The target is an HTH lysR-type domain-containing protein from Flavonifractor.

Target sequence: MKESCRVYFLNEKGTRFFGPGPAELLDRVSACGSLVRAAGEMHLSYSKALRMVRTAEQEFGFALLHSASGGVSGGSSALTPQAHEVLRRFRACEQAAKDASRDAFSQHFPDAPAE

Starting antibody Fv, with heavy (HC) and light (LC) chains each numbered sequentially: VH: QVQLQESGPGLVKPSQTLSLTCSFSGFSLSDSDIFVGWIRQPSGKGLEWLAHIFYDDIKFYNPSLKSRLTISKDTSKNQVSLKITSVTAADTAVYFCARYSVLLGEPGDWGQGTLVTVSS VL: DIQMTQSTSSLSASVGDRVTITCRASQDIENELSWYQQKPGKAVKLLIYYADTLESGVPSRFSGSGSGTDYTLTISSLQQEDFATYFCLQTYTDTYTFGQGTKLEIK

This is the structural model for those sequences.
Amino acid sequence: MKESCRVYFLNEKGTRFFGPGPAELLDRVSACGSLVRAAGEMHLSYSKALRMVRTAEQEFGFALLHSASGGVSGGSSALTPQAHEVLRRFRACEQAAKDASRDAFSQHFPDAPAE
Amino acid sequence: QVQLQESGPGLVKPSQTLSLTCSFSGFSLSDSDIFVGWIRQPSGKGLEWLAHIFYDDIKFYNPSLKSRLTISKDTSKNQVSLKITSVTAADTAVYFCARYSVLLGEPGDWGQGTLVTVSS
Amino acid sequence: DIQMTQSTSSLSASVGDRVTITCRASQDIENELSWYQQKPGKAVKLLIYYADTLESGVPSRFSGSGSGTDYTLTISSLQQEDFATYFCLQTYTDTYTFGQGTKLEIK
Repeated sequence: MKESCRVYFLNEKGTRFFGPGPAELLDRVSACGSLVRAAGEMHLSYSKALRMVRTAEQEFGFALLHSASGGVSGGSSALTPQAHEVLRRFRACEQAAKDASRDAFSQHFPDAPAE
Repeated sequence: QVQLQESGPGLVKPSQTLSLTCSFSGFSLSDSDIFVGWIRQPSGKGLEWLAHIFYDDIKFYNPSLKSRLTISKDTSKNQVSLKITSVTAADTAVYFCARYSVLLGEPGDWGQGTLVTVSS
Repeated sequence: DIQMTQSTSSLSASVGDRVTITCRASQDIENELSWYQQKPGKAVKLLIYYADTLESGVPSRFSGSGSGTDYTLTISSLQQEDFATYFCLQTYTDTYTFGQGTKLEIK
């Protein structure tokens, strides 16, 4: 028996605008320099990937991607400094939540294998 | 007001290239929150998505037709074009262009369509 | 490719009836589904996007529901102008696919 948790950021209306999906998308863009490739690796349409980024940008109030170029073979993308910082902070939130969840699970279900 | 209008040859002979142009107003292809594409409907049949193109020139094609399709845009003229090579009678259809919204995820504004008949 | 199935190709109903049209996806499409109305001689019209959100200017008698693989379009009280063919569309992957269409005939 194992515990698990996920972290999502919600706007004032309670709608998700950031979480594991958008974070993975940004990680993949950082690694490969291409939003279209990152979306393909996650099996999402390019339009859905654009929507994920645009929705997060609207809620954060700053850009997450720069378009590096739009040549004949298509465009390239890079994370903004703000996107790198959001990722760093989001991963810190995830780690803190996972640590707290693991501690609570061990406390309240002590008979389960913790190792 | 968003408006899209298709233009095409009306009649094309088999084995030729079909060229279509979508001319539009009320929006720009430089808008990263929109994209434009082509959908067709053979007489008495359903709708078939063909291709679309984004502001950054990223393009997607229906895999069953991909080798025959070329989509392109001219941002300064507010136009998107589609070419279909090596046409047959199966390409006889009404051809629509449509504007998609990235934030809404669907083609919300459609042209009236233009009939293209492939016949000797 | 994701296949979209509208199992009913034609439906007959009377003005005032409640009508339901269904659409089934071959995999989970996470509400990336929209509904369209097509009338002869008219531009295709978006009714519902993201499975359940009514497009601006569309009468409130239209509604959408569903999730996962199963989606429905409902017309709560059919009107004379609702005679049309209705299509669903999935936009979850880059190969966009429509359902085959359901023709709604007014008695």

All structures and effects described here are computed predictions, and no binding was measured.

Round 1. What does LC E30->D, in CDR-L1, do to binding?

Result: Predicted affinity is essentially unchanged, and the starting antibody remains the working design. Both acids only graze target K48, so shortening the side chain while keeping its charge probably matters little.

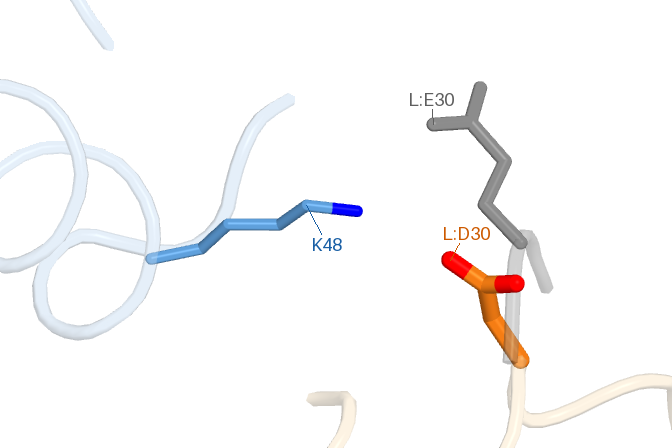
LC E30->D beside target K48, with the old side chain in gray, the new one in orange and the target in blue. Here and below, any dashes link polar atoms that lie close in one sampled model; the discussion ignores those that don't recur across predictions.

Round 2. What follows from HC L103->D / LC T93->S, in CDR-H3 and CDR-L3?

Result: The pair is predicted to strengthen binding and joins the working design. HC L103 brushed target R51, R54, T55 and Q58, whereas aspartate brushes L50 and R51. LC S93 lies lightly along target H43, L44 and S45, where threonine reached only S45. The antibody resettles, bringing LC D94 against target H43 and LC Y96 against S45, while HC S32 and D33 release R54. A polar residue may suit this basic edge better than leucine, but neither change can be credited alone.

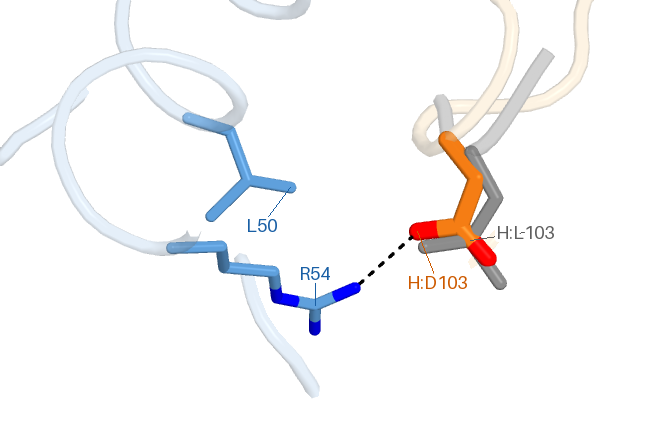
HC L103->D with target L50 and R54, the old binder overlaid on the new pose.

Round 3. How does HC E106->S, in CDR-H3, fare?

Result: Predicted affinity rises, and the change is kept. Neither residue makes lasting contact with the target, so the contacts offer no explanation. An indirect effect on the loop is possible.

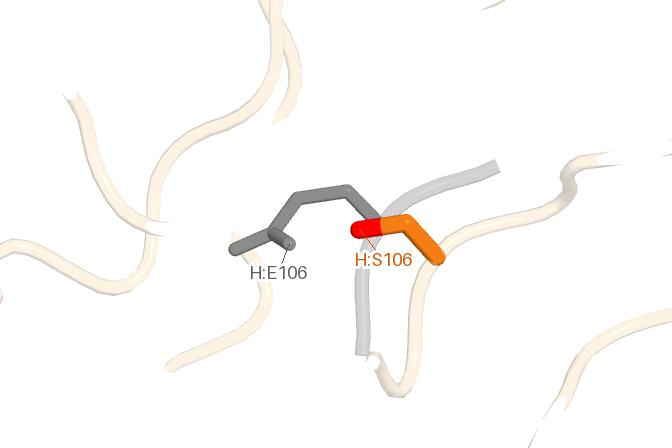
HC E106->S, with no target residue near enough to draw.

Round 4. What happens with LC Y50->D, in CDR-L2?

Result: This is predicted to weaken binding and is dropped. Tyrosine rested against target R51, but aspartate does not engage it, despite their opposite charges. The antibody also moves: HC F54 and F60 leave target V36, while HC D33 regains its salt bridge to R54. A small charged group may be a poor substitute for a bulky, largely nonpolar one here.

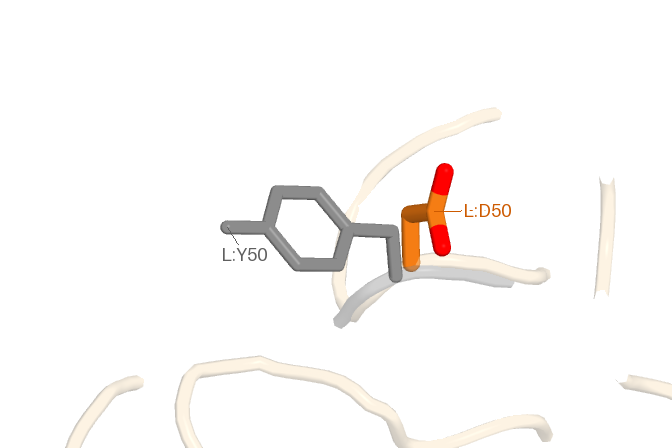
LC Y50->D, the old binder overlaid on the new pose, with no target residue near enough to draw.

Round 5. What is the effect of HC S32->D / LC E30->M, in CDR-H1 and CDR-L1?

Result: Predicted affinity falls sharply, so neither change is kept. In the working design LC E30 forms a salt bridge with target K48, which neutral methionine cannot replace. HC position 32 swaps a faint contact with target G70 for faint ones with L50 and R54, and HC F54 and F60 slide off V36. The lost charge pair is a plausible cause, though the changes are not separated.

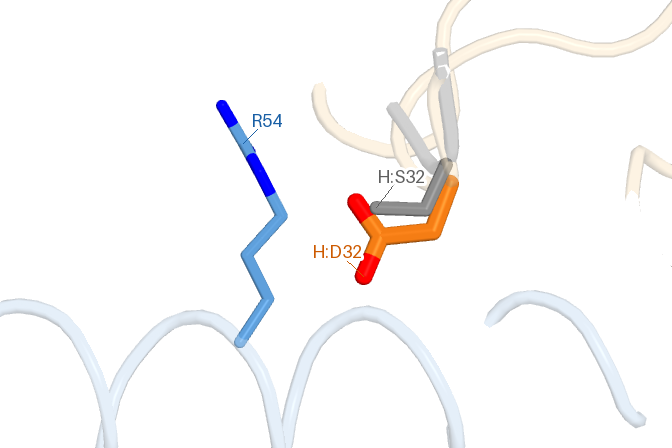
HC S32->D with target R54, the old binder overlaid on the new pose.

Round 6. What does the model make of LC D94->Q, in CDR-L3?

Result: The complex is predicted to be about as stable as before, and D94 stays. Both residues lie against target H43 and hydrogen-bond to it backbone to backbone. That bond needs no particular side chain, which may explain the tolerance.

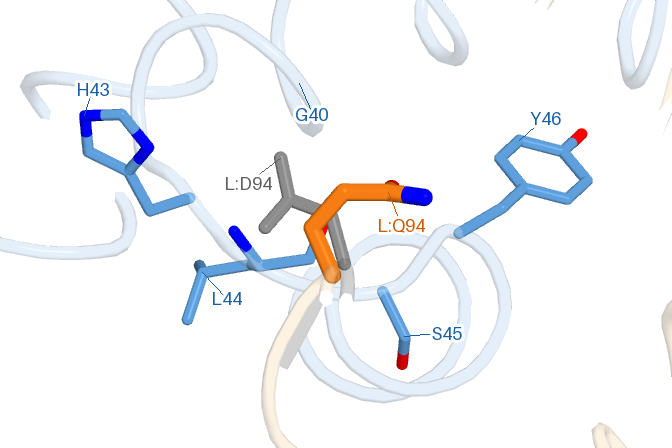
LC D94->Q among target G40, H43, L44, S45 and Y46.

Round 7. And LC T95->P, next door?

Result: Proline is predicted to stabilize the complex and enters the working design. Neither residue holds a target contact, yet the antibody repositions. HC F35 and F54 meet target S47, and HC S32 gains a backbone hydrogen bond to R54, while HC F54 leaves V36. Proline restricts the backbone and may favor a CDR-L3 shape that seats both chains better.

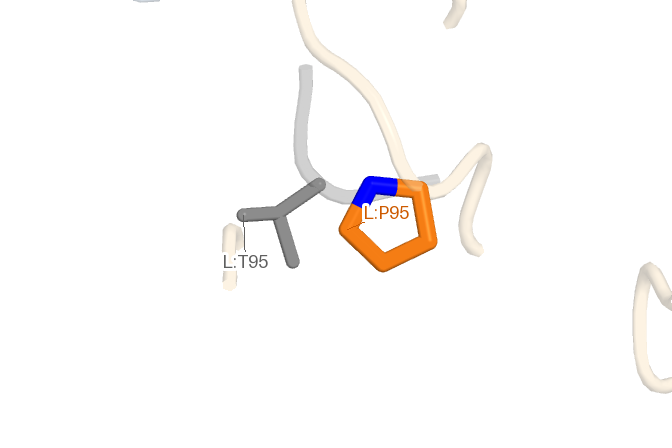
LC T95->P, with no target residue near enough to draw.

Round 8. What comes of HC I58->Y / LC D94->A, in CDR-H2 and CDR-L3?

Result: By the model, this variant is far less likely to bind, and it is discarded. HC I58 nestled against target V36, Y46 and G75, while LC D94 touched S45 and hydrogen-bonded to the Y46 backbone. The variant cannot be placed reliably, so its contacts are unknown. Tyrosine may crowd the site, and alanine has no polar side chain, but either change could be responsible.

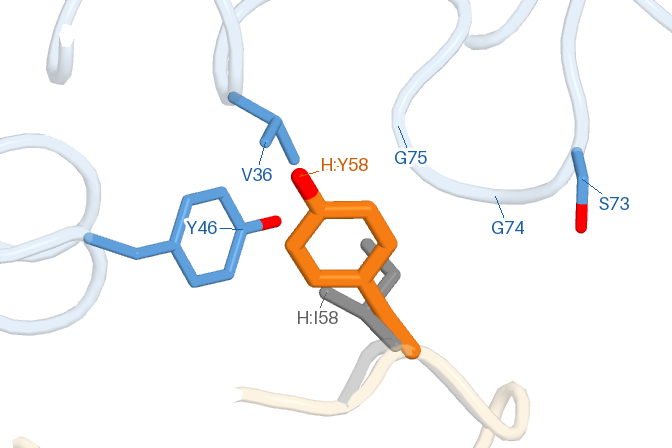
HC I58->Y overlaid on the earlier pose, with target V36, Y46, S73, G74 and G75.

Round 9. How does LC E32->R, in CDR-L1, affect the complex?

Result: It is predicted to destabilize the complex severely, so E32 stays. The glutamate formed salt bridges with target K48 and R51. With arginine, the model finds no dependable binding arrangement, probably because attraction to these basic residues turns into repulsion.

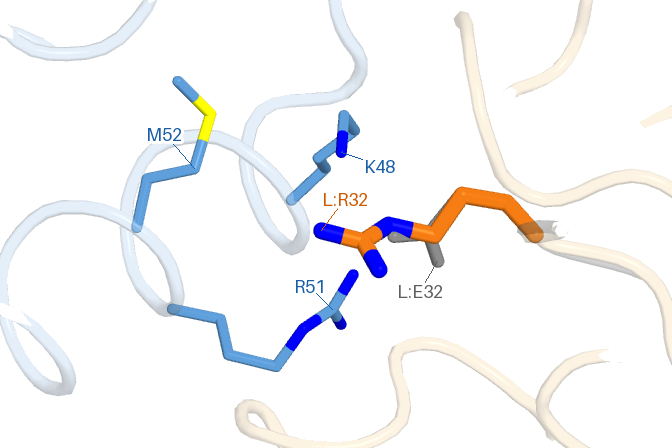
LC E32->R overlaid on the earlier pose, with target K48, R51 and M52.

Round 10. What about HC L104->I / LC Y50->I, in CDR-H3 and CDR-L2?

Result: Predicted affinity holds level, and the working design stands. Either residue at HC 104 just skims target R51. LC I50 gives up tyrosine's hydrogen bond and close contact with R51. Elsewhere, LC D94 loses its bond to target Y46 and LC Y96 meets S45. Direct contact from position 50 thus appears dispensable, suggesting that aspartate's trouble lay in its charge or small size.

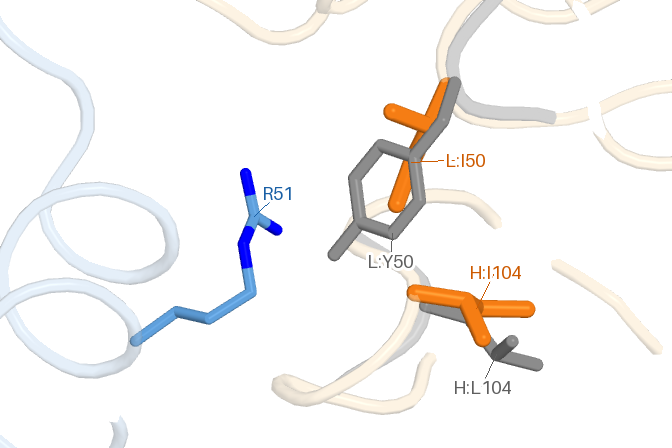
HC L104->I / LC Y50->I with target R51.

Round 11. What does LC Y50->F do?

Result: The variant is about as likely to bind, by the model, and is not adopted. Phenylalanine keeps the ring against target R51 but lacks the hydrogen bond, so tyrosine's hydroxyl seems to add little.

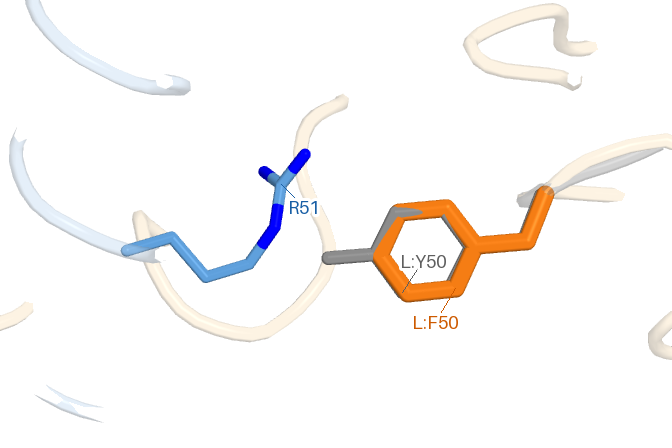
LC Y50->F with target R51.

Round 12. How does HC D103->Q compare?

Result: Predicted binding hardly moves, and D103 stays. Both side chains only skirt target R51. Since a neutral amide serves equally well, negative charge here is unlikely to explain the gain in round 2.

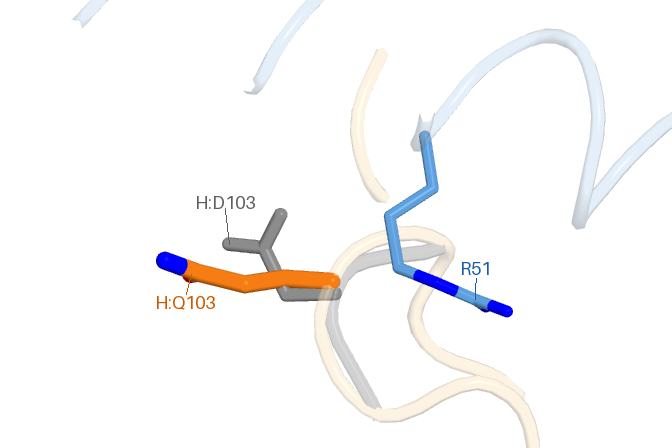
HC D103->Q with target R51.

Round 13. What follows from HC I58->Q / LC S93->N?

Result: The pair is predicted to weaken binding and is set aside. Glutamine touches target G74 in place of isoleucine's V36, Y46 and G75. Asparagine rests against target H43 without serine's hydrogen bond to its backbone, and LC D94 loses its bond to Y46. Poorer nonpolar fit and lost hydrogen bonds could each contribute.

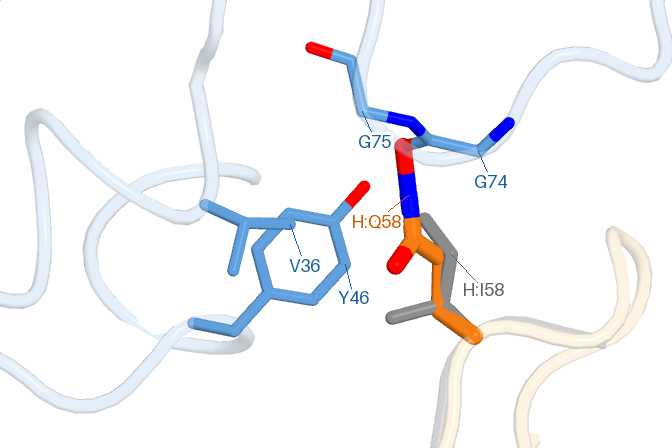
HC I58->Q with target V36, Y46, G74 and G75.

Round 14. What happens with LC Y50->L?

Result: Predicted affinity is much the same, and tyrosine is retained. Leucine makes only glancing contact with target R51. As with isoleucine, LC D94 releases target Y46 and LC Y96 meets S45. A sizeable hydrophobic residue seems sufficient, with or without a ring.

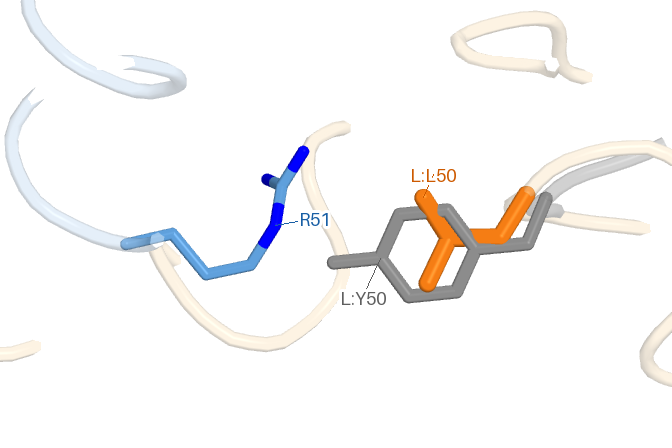
LC Y50->L with target R51.

Round 15. What is the effect of HC S32->D / LC S93->F?

Result: Predicted affinity falls, and the pair is rejected. HC D32 keeps the backbone hydrogen bond to target R54. LC F93 leans on target H43 but loses serine's hydrogen bond. The LC E30 bridge to target K48 and the LC D94 bond to Y46 also disappear, although LC Y96 gains a bond to S47. The larger residue may disturb CDR-L3, but HC S32->D appears in two weakened variants and cannot be cleared.

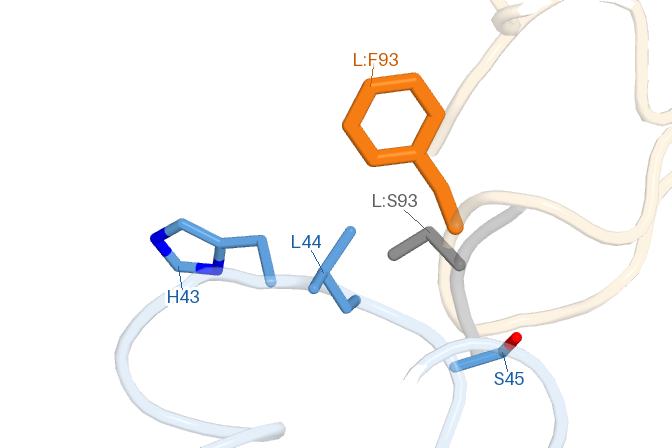
LC S93->F with target H43, L44 and S45.

The best design overall carries HC L103->D / HC E106->S / LC T93->S / LC T95->P. It is predicted to bind far more strongly than the starting antibody, with a confidently modelled interface.

Final sequence: VH: QVQLQESGPGLVKPSQTLSLTCSFSGFSLSDSDIFVGWIRQPSGKGLEWLAHIFYDDIKFYNPSLKSRLTISKDTSKNQVSLKITSVTAADTAVYFCARYSVDLGSPGDWGQGTLVTVSS VL: DIQMTQSTSSLSASVGDRVTITCRASQDIENELSWYQQKPGKAVKLLIYYADTLESGVPSRFSGSGSGTDYTLTISSLQQEDFATYFCLQTYSDPYTFGQGTKLEIK

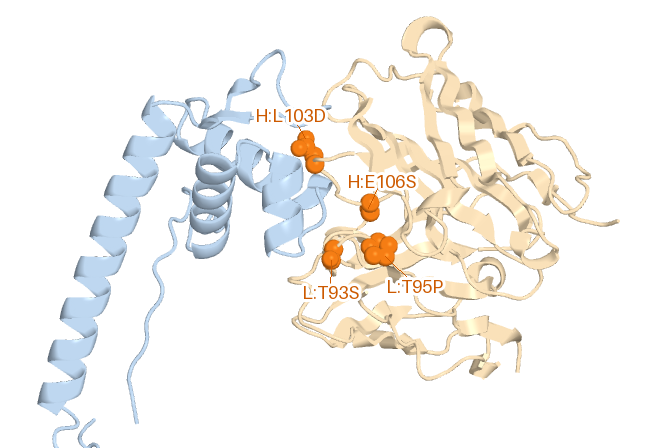
The final complex, with the target in pale blue, the binder in pale orange and the changed side chains as orange spheres.

Against this target, the predictions favor acids facing the helical residues K48 and R51. LC E32 pairs with both and LC E30 with K48, while HC V102 lies against target L50 and R51. They also favor a nonpolar cover for target V36, Y46 and S47, supplied by HC F35, F54, I58 and F60, of which only I58 was varied.

Along the target loop from H43 to S45, LC T91 and Y92 make backbone hydrogen bonds, and a small serine at LC 93 bonds to the H43 backbone. Proline at LC 95 and serine at HC 106 help predicted binding without steady contact. LC 50 accepts tyrosine, phenylalanine, leucine or isoleucine, and HC 103 accepts aspartate or glutamine.

The predictions argue most clearly against arginine at LC 32 and aspartate at LC 50. Paired changes give less certain warnings against removing the acid at LC 30, replacing HC I58 with tyrosine or glutamine, enlarging LC S93, and placing alanine at LC 94 or aspartate at HC 32.